Tuning a minibinder against a P-II nitrogen regulator

The target was a P-II family nitrogen regulator from a Lentisphaerota bacterium: MSAEAVFCVVERGKADRIVKKAVKAGARGATIFYGRGAGADTFSFFHNLNVESSKEIIVIIVTEKTREPILSALLAESHVDEEGRGILFTIPITEVHGINNL

The starting binder had 72 residues: DEMLIEAMKAVIDMLRAELEETDDPRRRRVARFFIRELERAVEALENGEDIDKYSMVIISDGGSPHPYLSLN

Folding the sequences together gives this model.
Amino acid sequence: MSAEAVFCVVERGKADRIVKKAVKAGARGATIFYGRGAGADTFSFFHNLNVESSKEIIVIIVTEKTREPILSALLAESHVDEEGRGILFTIPITEVHGINNL
Amino acid sequence: DEMLIEAMKAVIDMLRAELEETDDPRRRRVARFFIRELERAVEALENGEDIDKYSMVIISDGGSPHPYLSLN
Repeated sequence: MSAEAVFCVVERGKADRIVKKAVKAGARGATIFYGRGAGADTFSFFHNLNVESSKEIIVIIVTEKTREPILSALLAESHVDEEGRGILFTIPITEVHGINNL
Repeated sequence: DEMLIEAMKAVIDMLRAELEETDDPRRRRVARFFIRELERAVEALENGEDIDKYSMVIISDGGSPHPYLSLN
């Protein structure tokens, strides 16, 4: 079984639209957190400090089958590739139980 | 690898801020889970391990949904 947890950090107010696109691409659900940077690491990573005080974190689990469509949707809608606009990274998952609900 | 470690640390900081702002037990449980898993990933990378060798284990118990599968 191959799966990954996708973490996508975007500007405030953007996550709902992005999650809708991810659901159309095959995501069965997502967790959205209201993120604010408080540490020095947050300031150093987000180059433009004026926009870093209000971010949203999207967490989606993808499988081998859904990975490419979901990542394509997230990359197209989030603009994370632009400097200082956001973060997207993945972490492999060794075991997932309950995957049919994803 | 330095950029990935910094990205993970930034997300950890944001999740900790979520814990300070919310009283929702479900949001707190999911946030704590991801903080723990991200801290383990950071520790592994700082010890020189490849990210491909680190992985999360997500297990739904028989009566509970996955930690992140549904917020509704």

In the starting model, the binder's two helices lay across a hydrophobic face of the target's sheet, including Phe7, Phe33, Ile57, Val59 and Phe89. The first helix also reached the target loop carrying Thr42 and Phe45, while a short binder strand paired with the target's backbone between Pro92 and His97. All structures and binding outcomes here were computed, not measured. Each mutant was compared with the parent sequence, meaning the best design up to that point.

Val30 to Met, in the binder's second helix, was predicted to improve binding. Valine had touched only the target's Phe33, whereas methionine reached Thr31 as well. The longer, flexible side chain probably covered more of the sheet, and this mutant became the parent sequence.

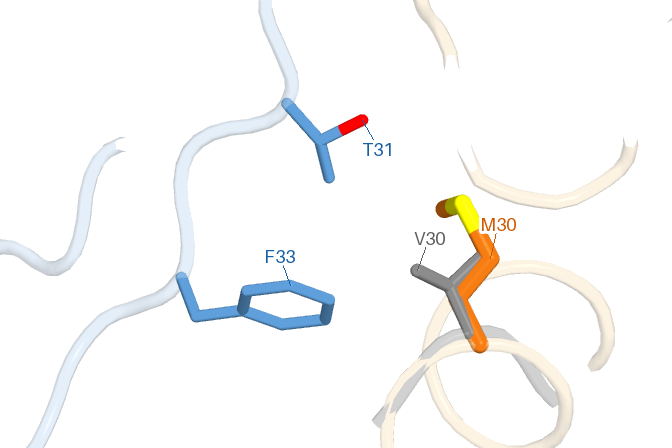
Val30 to Met beside the target's Thr31 and Phe33, with the old side chain gray, the new one orange and target residues blue. These views use one predicted model apiece and draw its polar contacts as dashes; the description keeps to bonds found in a majority of the models.

Met8 to Leu in the first helix, together with Leu71 to Val in the tail, was predicted to impair binding. Leu8 kept the target's Phe89 but lost Ile91, while Val71 added the target's Val19 and Ala30 to an existing contact with Gly29. The binder's Leu38 also left Phe89. Neither replacement could be blamed individually, and both were dropped.

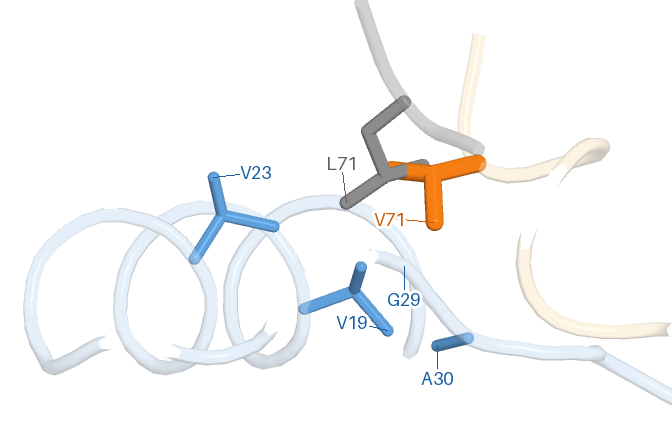
Leu71 to Val near the target's Val19, Val23, Gly29 and Ala30.

Leu69 to Tyr left predicted binding about the same. This tail leucine had only grazed the target's Gly29, Ala30 and Thr31, and tyrosine merely brushed Ile32, so neither seemed to offer much grip. The parent sequence stayed.

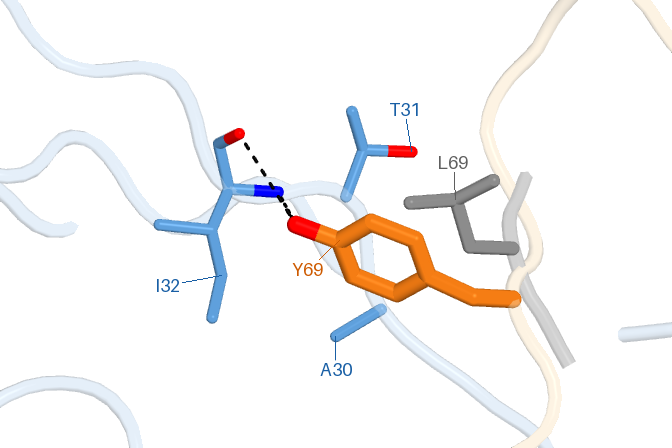
Leu69 to Tyr near the target's Ala30, Thr31 and Ile32.

Pairing Phe34 to Tyr with Tyr68 to Leu made no real difference to predicted binding, and neither was kept. In the second helix, the new ring at 34 sat against the same target residues, Phe7, Phe33 and Val59. In the tail, Leu68 still touched the target's Gly29 but gave up a hydrogen bond to its backbone and a contact with Ile60.

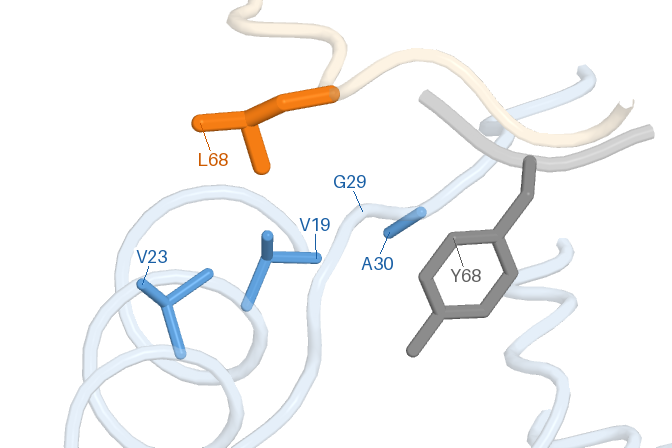
Tyr68 to Leu near the target's Val19, Val23, Gly29 and Ala30, with the old binder laid onto the new pose.

Ser60 to His, in the binder's strand, was predicted to be neutral and was not adopted. Both residues lay against the target's Gly98 and paired with His97 through the backbone, a bond that does not directly involve the side chain.

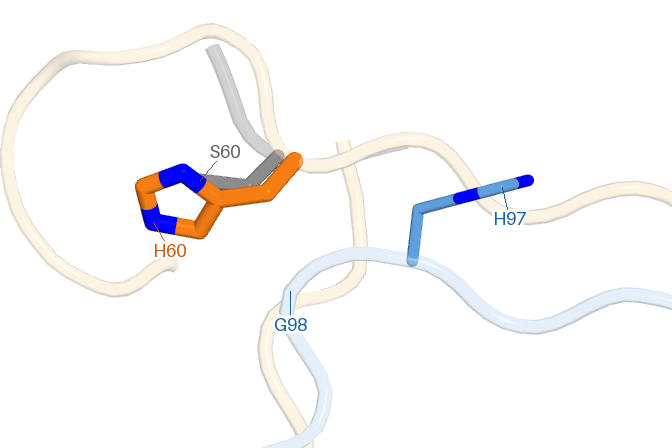
Ser60 to His beside the target's His97 and Gly98.

With Ser64 to Glu, predicted binding again hardly moved. Neither residue held a lasting contact from this binder loop, so the added charge had no evident partner. A backbone bond between the binder's Ile58 and the target's Glu95 disappeared, and the parent sequence was retained.

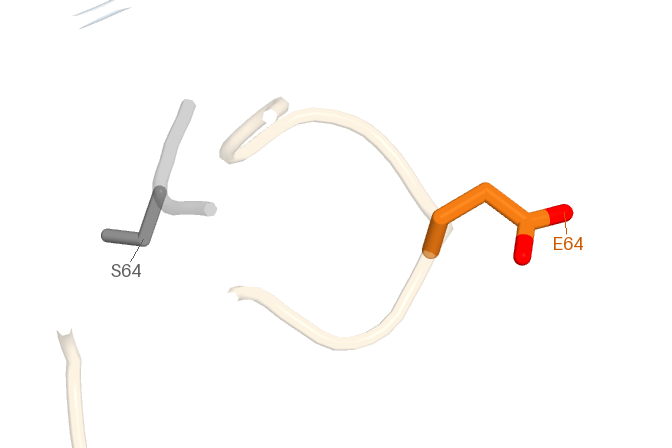
Ser64 to Glu, with the old binder laid onto the new pose and no target residue close enough to draw.

Glu18 to Met in the first helix, combined with Pro67 to His in the tail, left predicted binding roughly level. Methionine traded a hydrogen bond to the target's Tyr34 backbone for broader packing on Phe33, Tyr34, Gly35 and Ile57, while His67 lost proline's backbone bond to Thr31. The pose shifted, and the binder's Met3 and Ala7 left the target's Phe45. Gains and losses may have cancelled, and the pair was set aside.

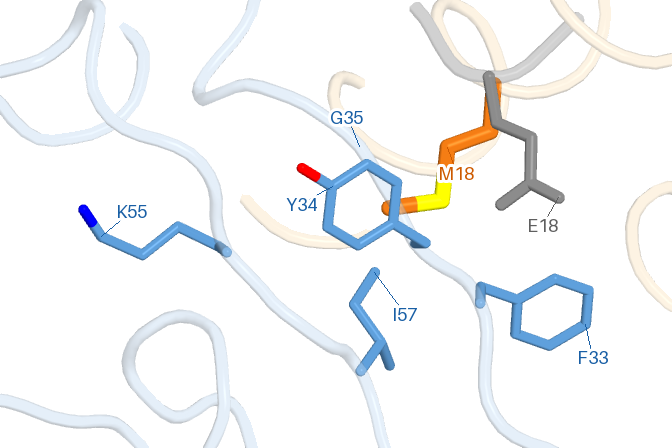
Glu18 to Met among the target's Phe33, Tyr34, Gly35, Lys55 and Ile57.

Leu71 to Tyr was predicted neither to improve nor to impair binding, and was not kept. The tyrosine and the binder's Tyr68 both lost touch with the target's Gly29, suggesting that these tail contacts contributed little.

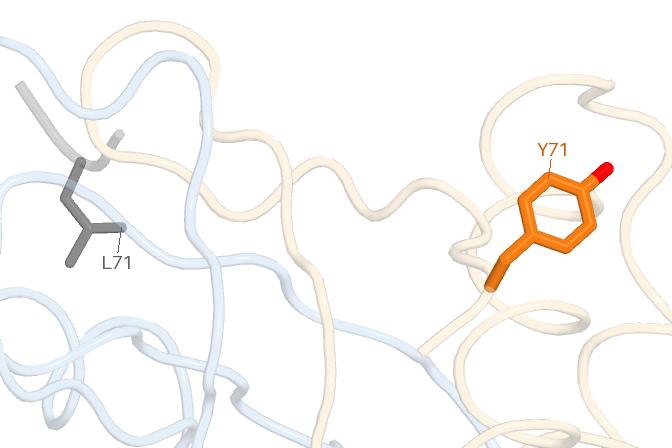
Leu71 to Tyr, with the old binder laid onto the new pose and no target residue within drawing range.

Met8 to Thr and Arg40 to Lys together were predicted to improve binding. The small threonine only skimmed the target's Phe89, where methionine had rested on Phe89 and Ile91. In the second helix, Lys40 hydrogen-bonded to the target's Thr94, whereas arginine had no stable partner. The binder shifted, bringing its Glu2, Ala7 and Ala10 against the target's Phe45, Phe46 and Phe43, respectively, and parting its Asp13 from the target's like-charged Asp41. The new seating may have mattered more than either side chain, and both replacements entered the parent sequence.

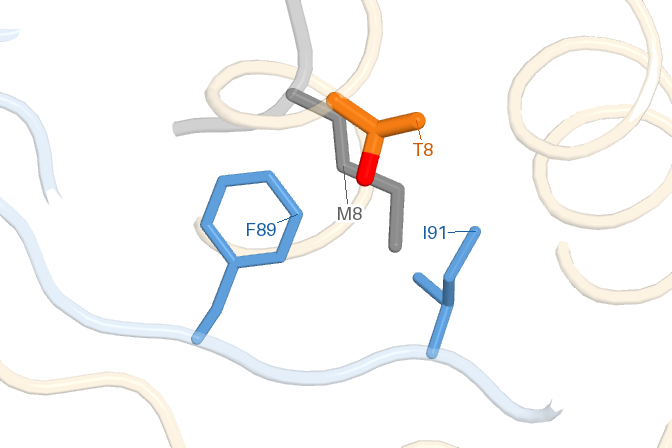
Met8 to Thr beside the target's Phe89 and Ile91.

Val57 to Leu with Ser60 to Asn, both in the strand, was predicted to improve binding greatly. In the shifted parent sequence, Val57 already lay near the target's Leu88 and Phe89, and Ser60 had left His97 for a faint contact with Asn48 and Gly84. Leu57 remained a light contact, but Asn60 nestled against the target's Gly84, hydrogen-bonded to its backbone and paired backbone to backbone with Gly86. The binder's second helix also gained contacts with the target's Asn101 and Leu102. Asparagine's amide plausibly helped secure the strand, though it was not tested alone. Both replacements were carried forward.

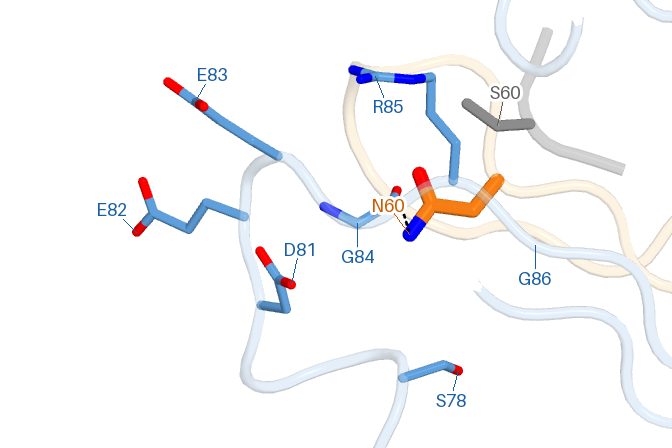
Ser60 to Asn beside the target's Asp81, Gly84, Arg85 and Gly86.

For Ala17 to Asp plus Ile58 to Met, the prediction was impaired binding. In the first helix, alanine had fitted against the target's Gly35 and Ala38, while aspartate only skirted Arg36, Gly37 and Ala38. Met58 preserved the strand's backbone pairing with the target's Leu88, but the binder's Glu6 and Ala7 lost Phe46. A charged group may have suited the close fit at 17 poorly, although the two effects were not separated. Both were discarded.

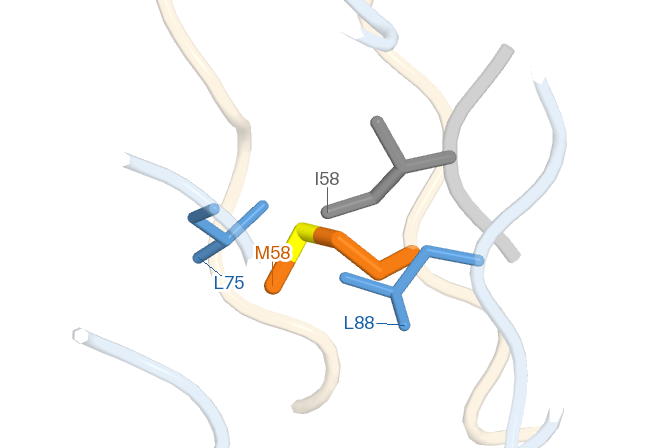
Ile58 to Met near the target's Leu75 and Leu88.

Leu4 to Phe, early in the first helix, was predicted to impair binding and was rejected. Both side chains rested on the target's Phe89, so the contacts did not explain the decline.

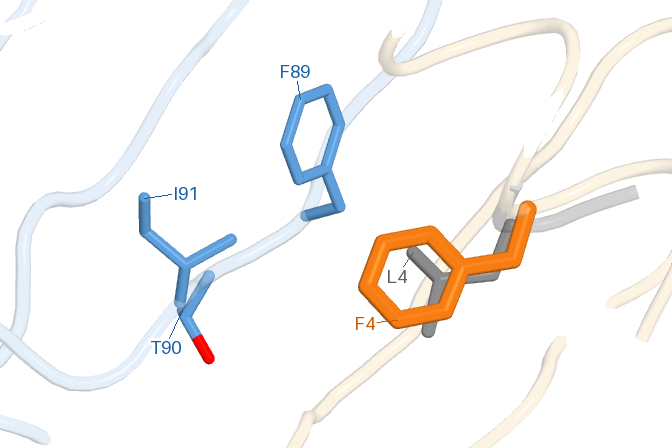
Leu4 to Phe near the target's Phe89, Thr90 and Ile91.

Two loop replacements, Ile51 to Leu and Pro65 to Tyr, were together predicted to impair binding. Leu51 gained a contact with the target's Pro92, and position 65 remained without a steady partner. Elsewhere, the binder's Ala7, Arg29 and Phe33 lost the target's Ile87, Asn101 and Gly98, respectively. The cost may have been indirect, since proline restricts a loop's shape, and neither replacement was kept.

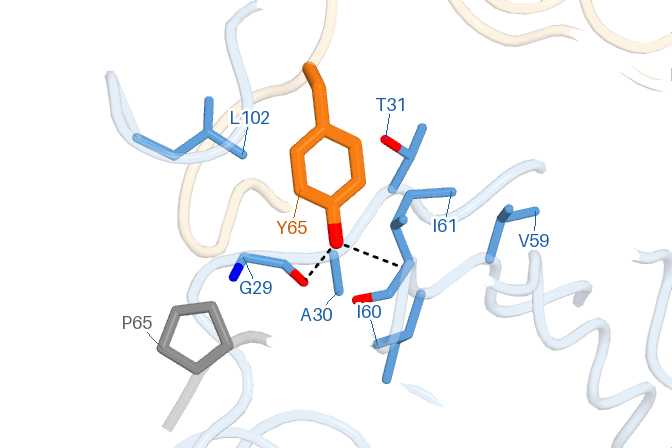
Pro65 to Tyr near the target's Thr31, Val59, Ile61 and Leu102, with the old binder laid onto the new pose.

Met30 to Phe was predicted to impair binding. Methionine by now bridged the target's Thr31 and Leu102, but phenylalanine kept only Thr31, and the binder's Lys40 lost its salt bridge to the target's Glu95. Taken with the earlier valine, this suggested that the position rewarded reach and flexibility more than bulk. Methionine stayed.

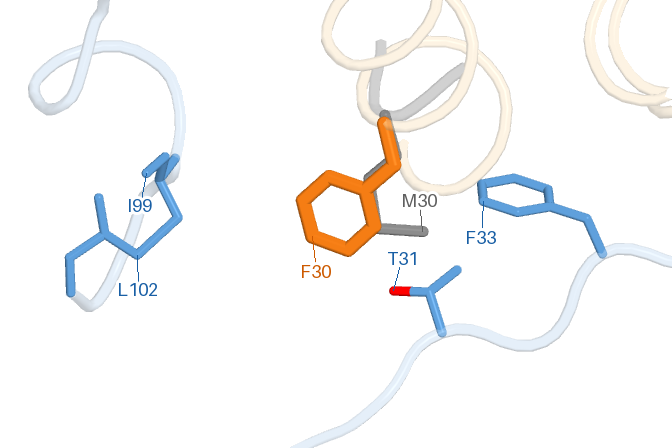
Met30 to Phe among the target's Thr31, Phe33, Ile99 and Leu102.

Changing Leu15 to Met in the first helix impaired predicted binding, even though methionine added the target's Phe7 to the existing contact with Phe33. The contacts offered no clear reason, and leucine was retained.

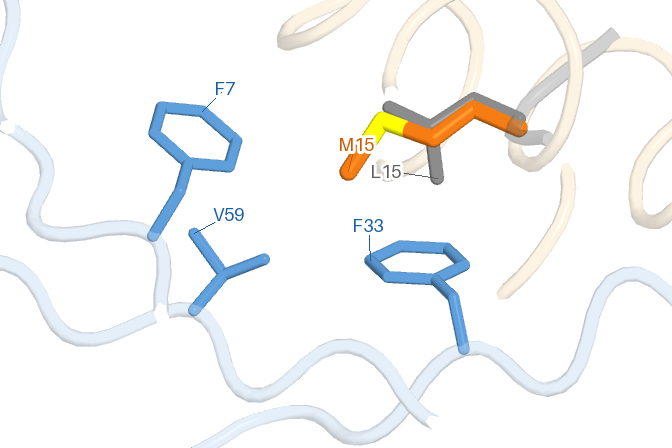
Leu15 to Met near the target's Phe7, Phe33 and Val59.

Phe33 to Met with Leu38 to Phe, both in the binder's second helix, was predicted to impair binding severely. The binder's Phe33 had packed against the target's Ile93, Gly98 and Leu102, and Leu38 against Phe7, Phe89 and Ile91. The mutant could not be placed reliably, so its contacts were unknown. Removing one ring and adding another may have spoiled a close hydrophobic fit, and the parent sequence stood.

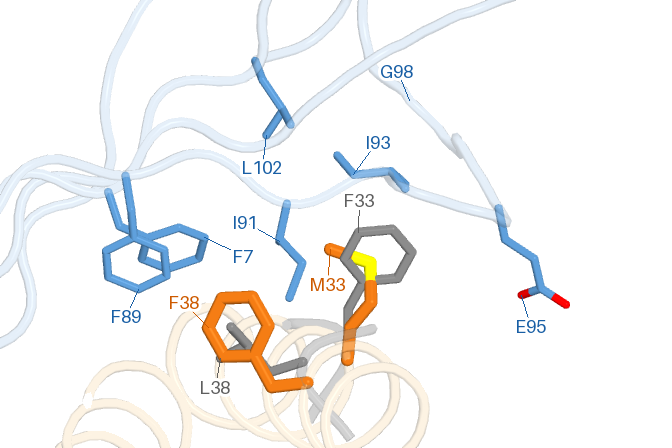
Leu38 to Phe and Phe33 to Met, with the target's Phe7, Phe89, Ile91, Ile93, Gly98 and Leu102.

A mutant carrying Arg26 to Trp and Asp61 to Asn was predicted to impair binding and was dropped. In the second helix, tryptophan lost arginine's glancing contact with the target's Leu102. Just past the strand, Asn61 gave up a backbone hydrogen bond to the target's Asn48, though the binder's Asn60 picked one up. The binder's Arg29 and Met30 also let go of the target's Asn101, Thr31 and Leu102, so the second helix may have loosened.

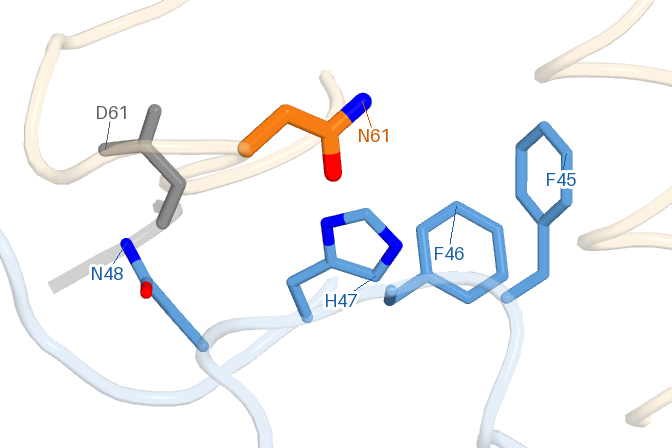
Asp61 to Asn near the target's Phe45, Phe46, His47 and Asn48, with the old binder laid onto the new pose.

Asn60 to Ile alongside Pro65 to Ile was predicted to impair binding sharply. The pose changed: position 60 left the target's Gly84 and Gly86 to pair with His97 and lean on Leu102, while the previously unengaged position 65 met the target's Thr31 and Ile61. Isoleucine has no side-chain hydrogen bond to offer, which fitted the idea that asparagine had anchored the strand, but losing the proline could also have contributed. Neither was adopted.

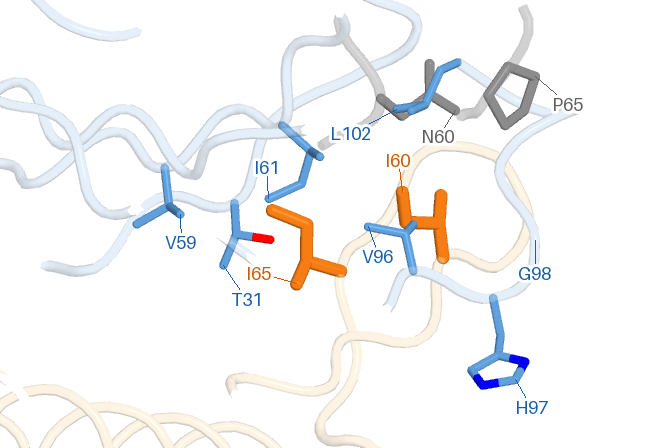
Asn60 to Ile and Pro65 to Ile with the target's Thr31, Ile61, His97 and Leu102, the old binder laid onto the new pose.

Glu6 to Ala with Phe33 to Tyr was predicted to impair binding. Ala6 kept the first helix's contacts with the target's Phe45 and Phe46. The binder's Tyr33 hydrogen-bonded to the target's Glu95 backbone and touched Ile99, but abandoned Ile93, Gly98 and Leu102. The hydroxyl may have drawn the ring out of a better hydrophobic seat, although the loss of Glu6 could not be ruled out as a cause. The parent sequence was kept.

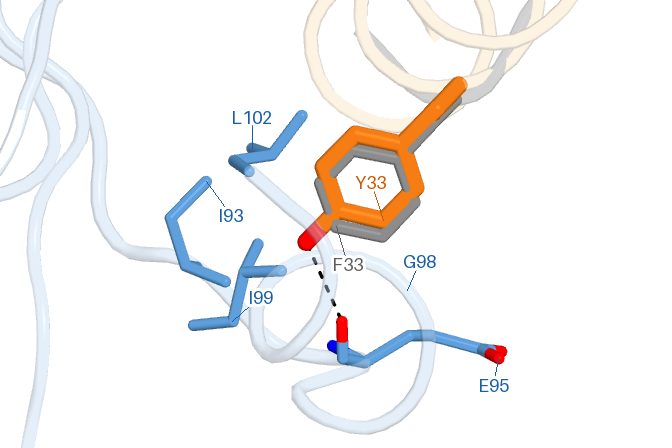
Phe33 to Tyr among the target's Ile93, Glu95, Gly98, Ile99 and Leu102.

The best design overall combined Met8 to Thr, Val30 to Met, Arg40 to Lys, Val57 to Leu and Ser60 to Asn. It had a confidently modelled interface and was predicted to bind far better than the starting binder: DEMLIEATKAVIDMLRAELEETDDPRRRRMARFFIRELEKAVEALENGEDIDKYSMLIINDGGSPHPYLSLN

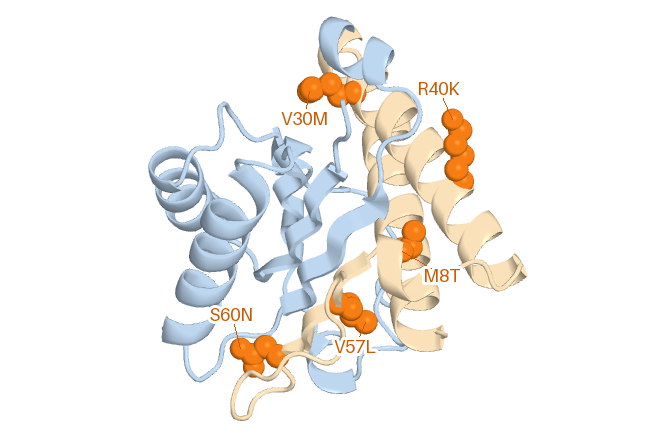
The whole final complex, with the target pale blue, the binder pale orange and side chains that differ from the start shown as orange spheres.

For this target, the predictions favored a well-fitted hydrophobic center. The binder's Leu4, Val11, Met14, Leu15, Phe34 and Leu38 covered the sheet around the target's Phe7, Phe33, Ile57 and Phe89, while small alanines at binder positions 7, 10 and 17 lay close against the target's loop from Gly35 to Phe46. A flexible methionine at 30 and a nonpolar ring at 33 suited the patch around the target's Leu102.

At the edges, the models favored polar partners: the binder's Glu18 and Arg27 bonding to the target's backbone from Ile32 to Gly35, and Glu37 and Lys40 engaging the target's Thr94 and Glu95. The largest predicted gain came with Leu57 and Asn60, in a pose where binder positions 58 and 60 paired with the target's Leu88 and Gly86.

The predictions argued against aromatic rings at binder positions 4 and 30 and methionine at 15. Less certainly, because these replacements came in pairs, they also argued against a charge at 17, a ring at 38, or losing Phe33, Asn60 or Pro65. Replacements in the binder's tail brought no predicted gain.